The nanobody in this study covers a largely helical surface of the Lactobacillus PTS Man IIA protein. The site includes a hydrophobic patch, polar and charged side chains around it, neighboring loops and the target's C-terminal tail.

Target sequence: MVQVLICTHEEMAVGVKKTAEFIMGPQKNLHAIAAYTDEHLDYQKMIAEFLAKHSSEPVVVLTDILGGSVNTTLGKMLDQYQNLHIISGVNLPMIVQLLLSNEKTLDETIQKTIAEAKNGIQYVNQTLTKQTSSLSDDF

Starting nanobody: QVQLVESGGGLVQAGGSLRLSCAASGFTFTIFAVAWYRQAPGKEREWVAAIAIRTGGTKYADSVKGRFTISRDNAKNTVYLQMNSLKPEDTAVYYCYVFSHGSYWGQGTQVTVSA

Here is the predicted structure of the unmutated complex.
């Protein structure tokens, strides 16, 4: 089973996990670490322990900012942990798509997850203008 | 405005099958995901299955894996829950849920499985 770990600066990870589970119900493979908080002072050690605990499973870590300190710290761990996979720029579509994926390979799962995350980011004013001209009530 | 209408519930003997439908209308943007929940008398509402509408990816609660199948017909704006090998423990009101335009619940459809 793929393990999903949200790791962000501050409490974002906790809030996003709560929101995803409000949508999907409780998920045993969804976890959150709020780096730079009192509860997660040594987040690097916590992540290393999690990776070791799940050494036979892929672990996909979702980070907030590409190139931020959480993201770069995890990037330095890639040599040591063959089960570590990192996606930056976490949002709700990314989390939900990753948890619902039925792809045959992890690479296909990650690529589709990124595509859905990007598709969920839109300039709504422009999208509504285009939809008015082509009116549809489809899924 | 968003509407969700569940249908297809009923009384069935153990081992039987039912197909639930959740028809959705009135949404502005593509619905991201749909879930089925159920609630038995005196128990908390329990997540059953979910589907990602664009990609068709699915996930099931352990209690229903291999017996229930969630699917979608995007042209009809409808999500289905095919329930096979039904057990008395599956007796509940079944609700569909959409998280795209706020928290929307249907009215529910009763499923009763007799021994």
């Amino acid at each position: 089973m793929v393990q999903v770990l949200i790791c962000t600066h501050e409490e974002m990870a906790v809030g996003v996990k709560k929101t995803a589970e409000f949508i999907m119900g409780p998920q045993k493979n969804l976890h959150a670490i709020a780096a730079y908080t009192d509860e997660h002072l040594d987040y690097q050690k916590m992540i290393a322990e999690f990776l070791a605990k799940h050494s036979s499973e892929p672990v996909v870590v979702l980070t907030d900012i590409l190139g931020g300190s959480v993201n770069t710290t995890l990037g330095k761990m890639l040599d040591q942990y063959q089960n570590l996979h990192i996606i930056s720029g976490v949002n709700l579509p990314m989390i939900v798509q990753l948890l619902l994926s039925n792809e045959k390979t992890l690479d296909e799962t990650i690529q589709k997850t990124i595509a859905e995350a990007k598709n969920g980011i839109q300039y709504v004013n422009q999208t509504l203008t285009k939809q008015t001209s082509s009116l549809s009530d489809d899924f | 405005q968003v509407q969700l209408v569940e249908s297809g519930g009923g009384l069935v003997q153990a081992g039987g099958s039912l197909r639930l439908s959740c028809a959705a209308s009135g949404f502005t943007f593509t619905i991201f995901a749909v879930a089925w929940y159920r609630q038995a008398p005196g128990k908390e509402r329990e997540w059953v299955a979910a589907i990602a509408i664009r990609t068709g990816g699915t996930k099931y609660a352990d209690s229903v894996k291999g017996r229930f199948t969630i699917s979608r017909d995007n042209a009809k704006n409808t999500v289905y829950l095919q329930m096979n090998s039904l057990k008395p423990e599956d007796t509940a009101v079944y609700y569909c849920y959409v998280f795209s335009h706020g928290s929307y619940w249907g009215q529910g459809t009763q499923v009763t499985v007799s021994a």

All structures and outcomes here are computed, with each verdict coming from a predicted interface rather than an experiment. Each mutant is built on and compared with the reference, the best design so far. Edited residues always belong to the nanobody, and numbering is sequential along each chain.

## Mutant 1: positions 32, 57 and 97

Aspartate in place of Phe32, lysine in place of Gly57 and arginine in place of Tyr97 are expected to reduce affinity greatly. In the reference, Phe32 of CDR1 rests on target Pro93 and Val96, and Tyr97 of CDR3 on target Ile23. The mutant has no reliable pose. Charges probably suit these nonpolar partners poorly, though no edit is tested separately.

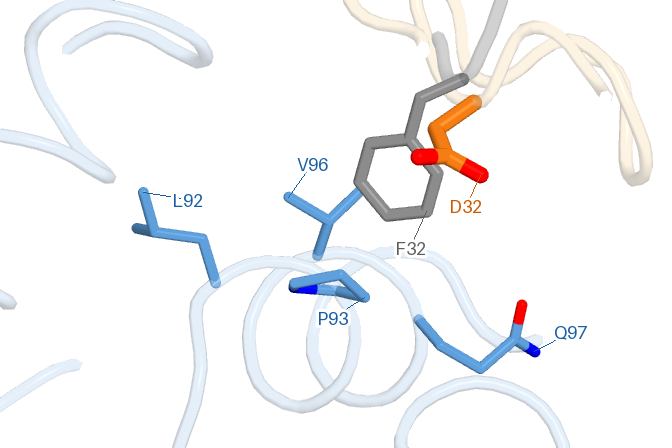
Aspartate in place of Phe32 near target Pro93 and Val96, with the old side chain gray, the new one orange and target residues blue. These views use one predicted model apiece and draw its polar contacts as dashes; only those that persist from model to model count as bonds in the text.

## Mutant 2: positions 50, 99 and 103

Leucine in place of Ala50, asparagine in place of Phe99 and proline in place of Ser103 are together computed to be unfavorable. Phe99 covers target Phe22 and Ile23 in the reference, while the other two only graze the target. A polar amide may fit that patch badly, but the mutant's placement is too uncertain to tell.

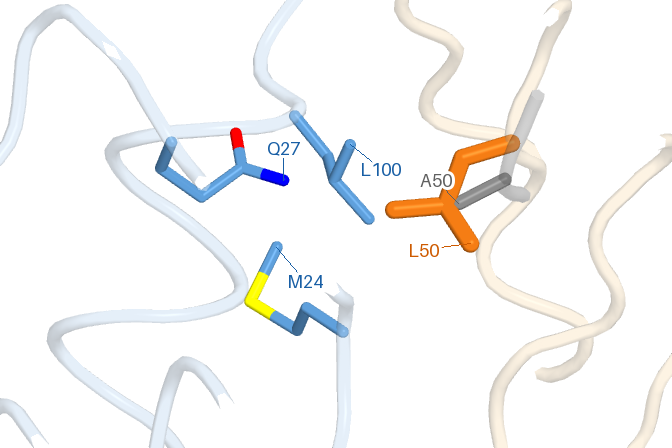
Leucine in place of Ala50, with target Met24 and Leu100.

## Mutant 3: position 57

Tyrosine in place of Gly57 is predicted to weaken binding. The CDR2 glycine lies at the edge of target Leu100 and Asn102, and replacing it is enough to leave the pose uncertain. The loop may have little room here, or need a backbone shape that glycine allows.

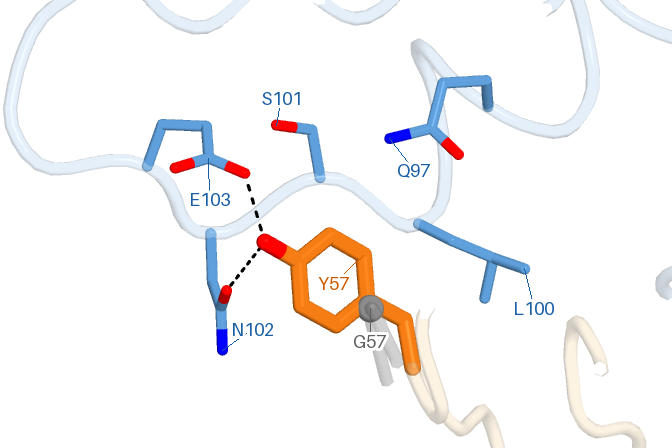
Tyrosine in place of Gly57, with target Leu100, Ser101 and Asn102.

## Mutant 4: position 32

Isoleucine in place of Phe32 is predicted to be harmless, though no improvement. It only brushes target Pro93 and Val96, where the ring sat firmly, and binder Thr55 loses contact with target Lys112. An aromatic ring appears dispensable here.

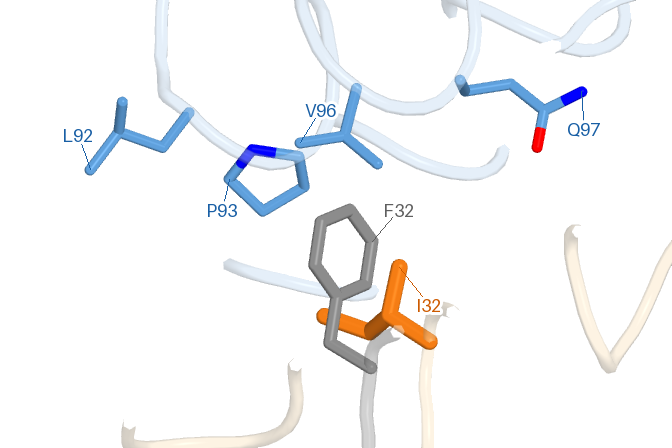
Isoleucine in place of Phe32, with target Pro93 and Val96.

## Mutant 5: positions 51, 54 and 99

With glutamate in place of Ile51, glutamine in place of Arg54 and serine in place of Phe99, the mutant underperforms in silico. Arg54 of CDR2 forms a salt bridge with target Glu116, which neutral glutamine cannot reproduce. The other edits replace hydrophobic side chains with polar ones, and without a dependable pose their effects cannot be separated.

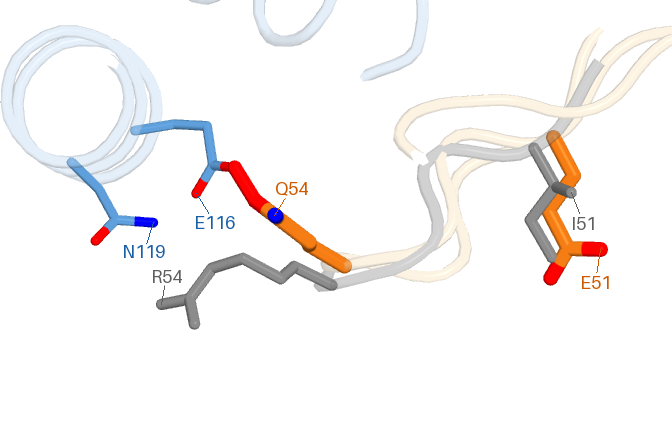
Glutamine in place of Arg54 and glutamate in place of Ile51, with target Glu116 and Asn119.

## Mutant 6: position 54

Lysine in place of Arg54 is expected to leave affinity about unchanged. It keeps the salt bridge to target Glu116, while contacts elsewhere shift, including the loss of a hydrogen bond from binder Thr58 to target Asn102. Either positive side chain seems to serve in this background.

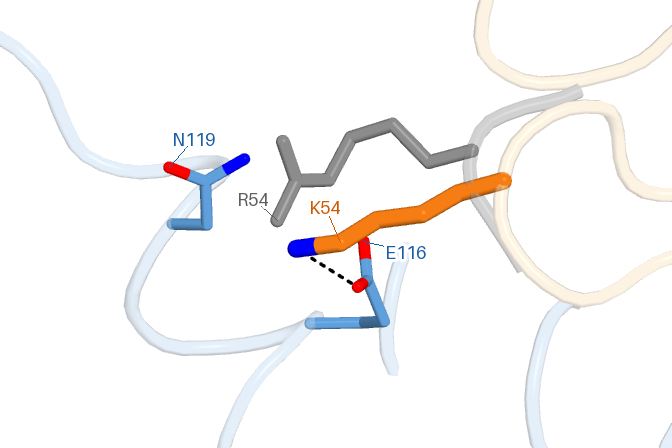
Lysine in place of Arg54, with target Glu116 and Asn119.

## Mutant 7: position 27

Histidine in place of Phe27 is computed to be neutral. The CDR1 phenylalanine has no stable partner, whereas histidine lies against target Leu128 and hydrogen-bonds to target Gln131. Binder Thr58 and Lys59 lose hydrogen bonds, however, which may cancel the gain.

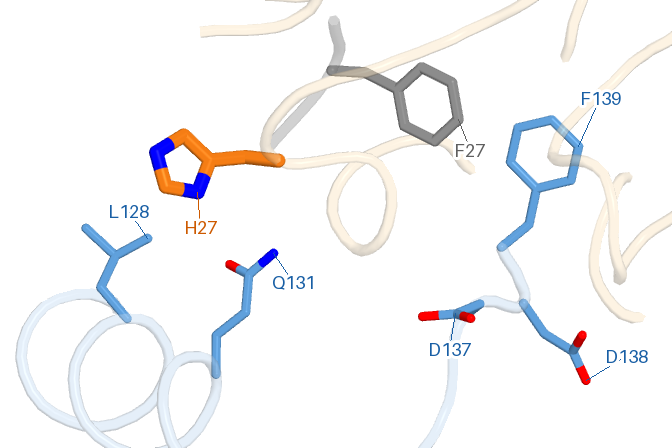
Histidine in place of Phe27, with target Leu128 and Gln131.

## Mutant 8: positions 29, 54 and 103

Glycine in place of Phe29, serine in place of Arg54 and aspartate in place of Ser103 are predicted to be harmful. The edits remove both the ring covering target Val124, Thr127 and Leu128 and the charge paired with target Glu116. Either loss could explain why no convincing pose emerges.

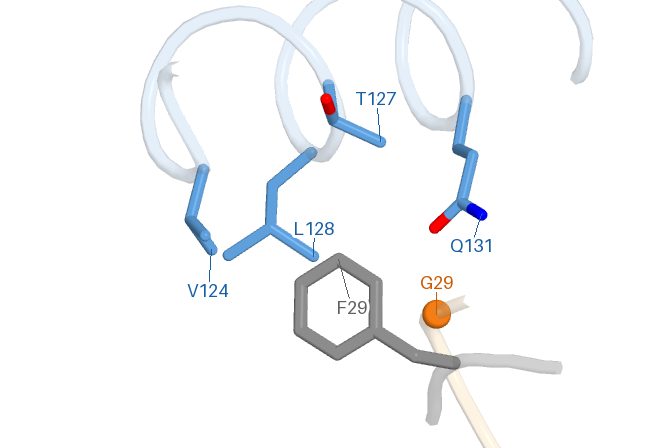
Glycine in place of Phe29, with target Val124, Thr127 and Leu128.

## Mutant 9: position 97

Histidine in place of Tyr97 is predicted to strengthen binding, and it joins the reference. Tyrosine leans on target Ile23, but histidine only skims Phe22 and Ile23. Binder Phe32 now reaches that isoleucine and binder Lys59 meets target Leu100, while binder Phe29 loses packing. The smaller ring may let the nanobody settle differently, although the contacts give no clear explanation.

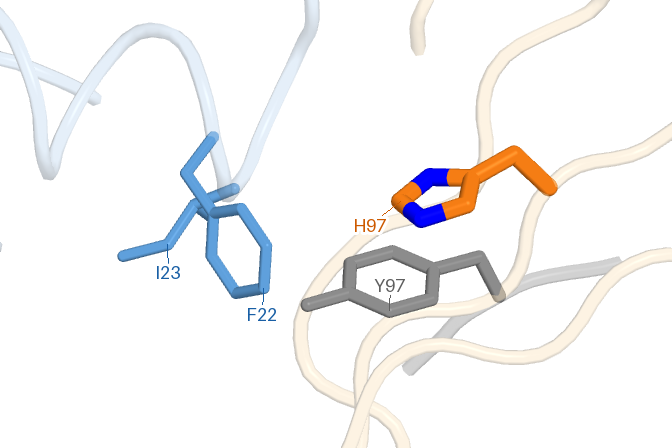
Histidine in place of Tyr97, with target Phe22 and Ile23.

## Mutant 10: positions 31, 33 and 50

Valine in place of Ile31, leucine in place of Ala33 and lysine in place of Ala50 are expected to reduce affinity. Valine retains the contact with target Phe139. Where the alanines barely reach, leucine meets target Ile23 and Met24, and lysine hydrogen-bonds to the Met24 backbone. Yet binder Trp47 loses its own bond to that backbone, and binder Phe32 leaves target Ile23. The longer side chains may displace useful contacts.

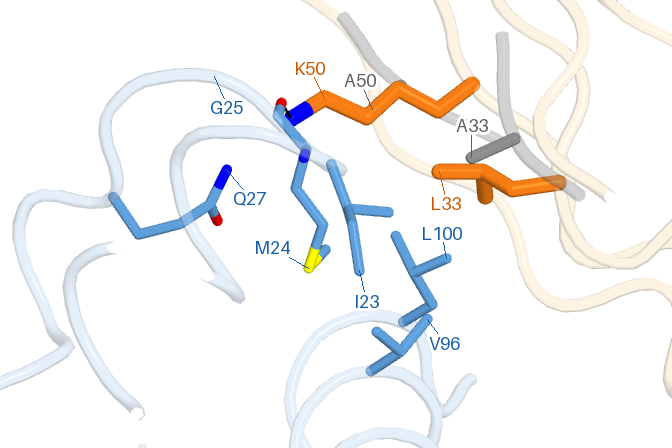
Lysine in place of Ala50 and leucine in place of Ala33, with target Ile23, Met24 and Leu100.

## Mutant 11: positions 30, 32 and 99

Isoleucine in place of Thr30, leucine in place of Phe32 and alanine in place of Phe99 are computed to be strongly favorable, and all are carried forward. Leucine keeps the ring's contacts with target Ile23 and Val96 and adds Leu92 and Pro93. Alanine still touches target Phe22 and Ile23, while position 30 remains without a steady partner. Binder Ala33 and Ala50 gain packing against target Met24 and Leu100, respectively. Losing two bulky rings may allow a closer fit, but the credit belongs to the set.

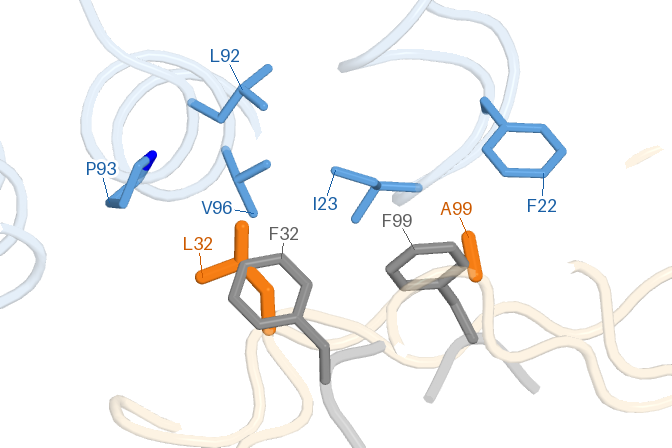
Leucine in place of Phe32 and alanine in place of Phe99, with target Phe22, Ile23, Leu92, Pro93 and Val96.

## Mutant 12: positions 57, 99 and 103

Alanine in place of Gly57, phenylalanine in place of Ala99 and asparagine in place of Ser103 are predicted to weaken binding severely. Ala99 and Ser103 both touch target Phe22 in the reference, but the mutant cannot be placed with confidence. Renewed bulk at 99 and the loss of the glycine are both plausible causes.

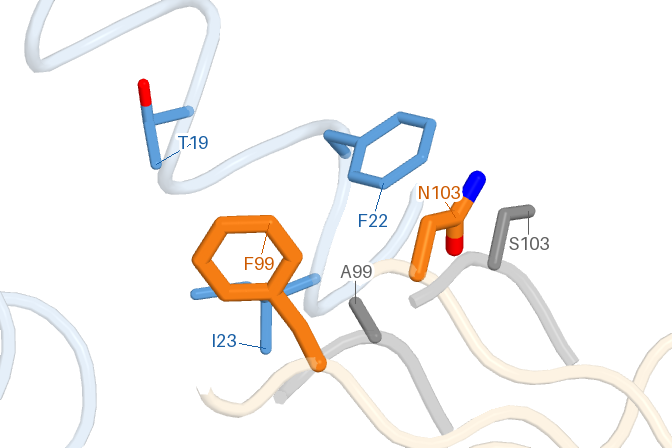
Phenylalanine in place of Ala99 and asparagine in place of Ser103, with target Phe22 and Ile23.

## Mutant 13: positions 32, 54 and 99

A mutant with phenylalanine in place of Leu32, asparagine in place of Arg54 and phenylalanine in place of Ala99 underperforms badly in silico. The restored rings touch less than the smaller residues did: Phe32 keeps only target Pro93, and Phe99 only target Ile23. Asparagine trades the salt bridge with target Glu116 for a hydrogen bond. Poorer packing and lost charge may both contribute.

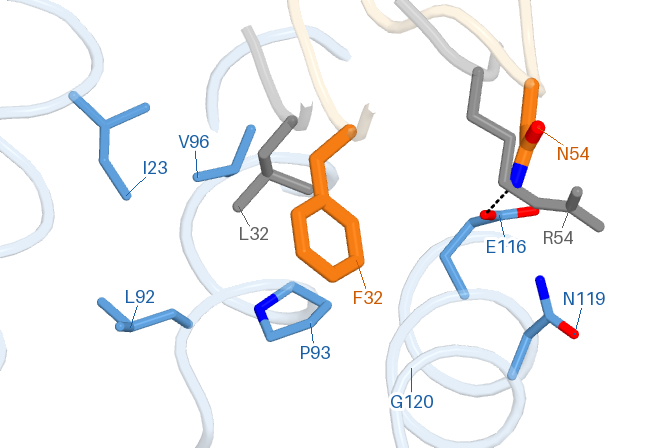
Phenylalanine in place of Leu32 and asparagine in place of Arg54, with target Pro93, Val96 and Glu116.

## Mutant 14: positions 33, 50 and 54

Tryptophan in place of Ala33, phenylalanine in place of Ala50 and leucine in place of Arg54 are computed to be highly unfavorable. Both alanines already meet target Met24, so large rings probably crowd it, and leucine offers no charge to target Glu116. With no trustworthy pose, these remain inferences.

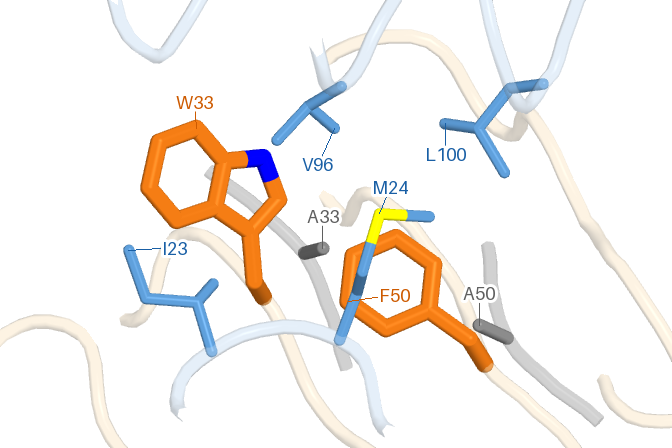
Phenylalanine in place of Ala50 and tryptophan in place of Ala33, with target Met24 and Leu100.

## Mutant 15: positions 30, 32 and 103

Proline in place of Ile30, methionine in place of Leu32 and asparagine in place of Ser103 are expected to enhance affinity, and this mutant becomes the reference. Unlike isoleucine, proline rests against target Phe139, and it may also stiffen CDR1. Methionine gives up target Leu92 but keeps Ile23, Pro93 and Val96, while asparagine stays on target Phe22. Binder Gly56 gains a backbone hydrogen bond to target Asn102, as binder Thr58 loses one to target Leu100. No edit can be credited alone.

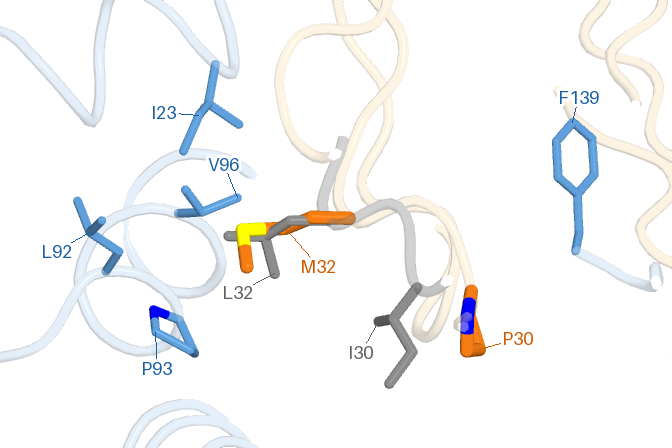
Methionine in place of Leu32 and proline in place of Ile30, with target Ile23, Pro93, Val96 and Phe139.

## Mutant 16: positions 31, 57 and 58

Leucine in place of Ile31, alanine in place of Gly57 and isoleucine in place of Thr58 are predicted to be very harmful. Leucine preserves the contact with target Phe139, and residues 57 and 58 now engage target Leu100. However, the hydrogen bonds from binder Thr58 and Gly56 to target Asn102 disappear. Isoleucine lacks threonine's hydroxyl, and this target loop seems to prefer polar partners.

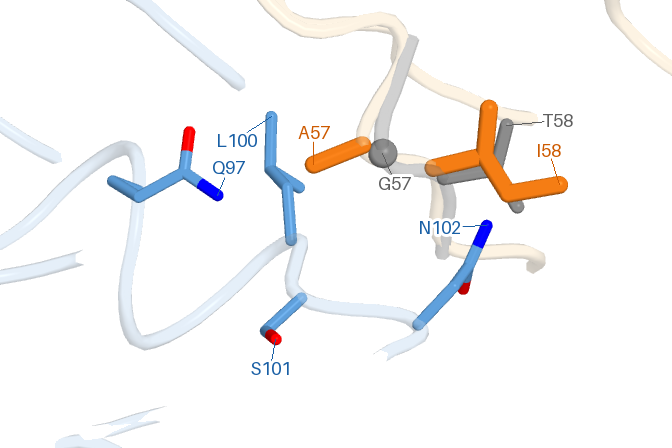
Isoleucine in place of Thr58 and alanine in place of Gly57, with target Leu100 and Asn102.

## Mutant 17: positions 27, 30 and 54

Tryptophan in place of Phe27, isoleucine in place of Pro30 and lysine in place of Arg54 are expected to reduce affinity sharply. In this reference Phe27 lies against target Asp138 and Phe139, and Pro30 against the latter, but neither replacement finds a steady partner. Lysine, tolerated alone in mutant 6, now scarcely reaches target Glu116, suggesting that its effect depends on the other residues present.

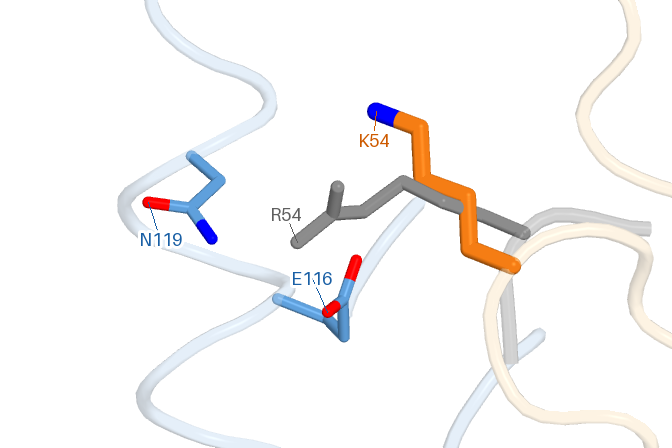
Lysine in place of Arg54, with target Glu116 and Asn119.

## Mutant 18: positions 28, 30 and 50

With leucine in place of Thr28, threonine in place of Pro30 and proline in place of Ala50, the mutant underperforms in silico. Position 28 stays peripheral, and Pro50 keeps alanine's contacts with target Met24 and Leu100. The likelier costs are position 30's lost contact with target Phe139 and binder Gly56's lost bond to target Asn102.

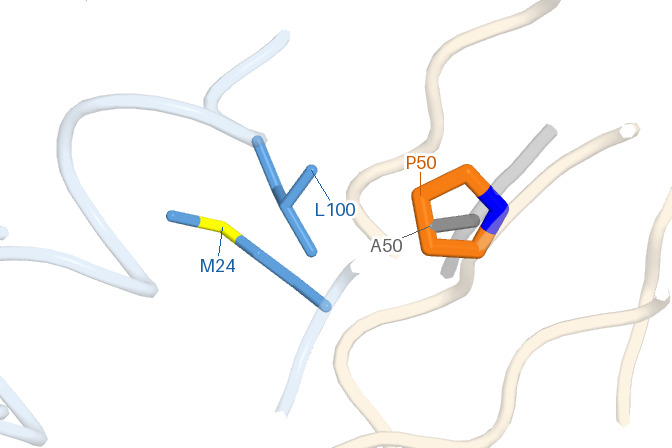
Proline in place of Ala50, with target Met24 and Leu100.

## The resulting design

Mutant 15 is the best overall, differing from the start by Pro30, Met32, His97, Ala99 and Asn103. Its interface is modelled with confidence, and it far outperforms the starting nanobody in silico.

Final sequence: QVQLVESGGGLVQAGGSLRLSCAASGFTFPIMAVAWYRQAPGKEREWVAAIAIRTGGTKYADSVKGRFTISRDNAKNTVYLQMNSLKPEDTAVYYCHVASHGNYWGQGTQVTVSA

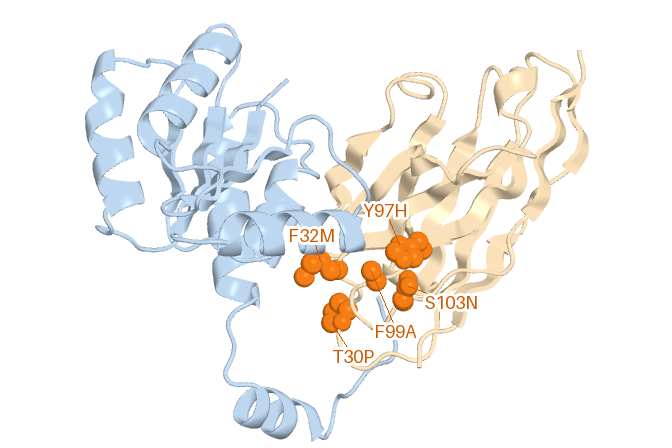
The whole final complex, with the target pale blue, the nanobody pale orange and side chains that differ from the start as orange spheres.

The predictions favor modest side chains over the target's hydrophobic patch of Phe22, Ile23, Met24, Pro93, Val96 and Leu100. On the binder, that means methionine or leucine at 32, alanine at 33, 50 and 99, and histidine rather than tyrosine at 97. Binder Phe27, Pro30 and Ile31 give target Phe139 nonpolar partners, and binder Phe29 covers target Thr127 and Leu128.

Around the patch, they favor a positive charge at binder position 54, most dependably arginine, for target Glu116, and a Gly56, Gly57 and Thr58 turn that hydrogen-bonds to target Asn102. The best design also retains binder Lys59 against target Gln27 and Asn29, and the framework links from Trp47 to the target Met24 backbone and from Asp62 to target Lys28.

They disfavor replacing Gly57, removing the charge at 54, enlarging 33 and 50 together, restoring the ring at 99 and putting charges against the hydrophobic patch. Most of these warnings come from combined edits, so they apply more firmly to the combinations than to any single residue.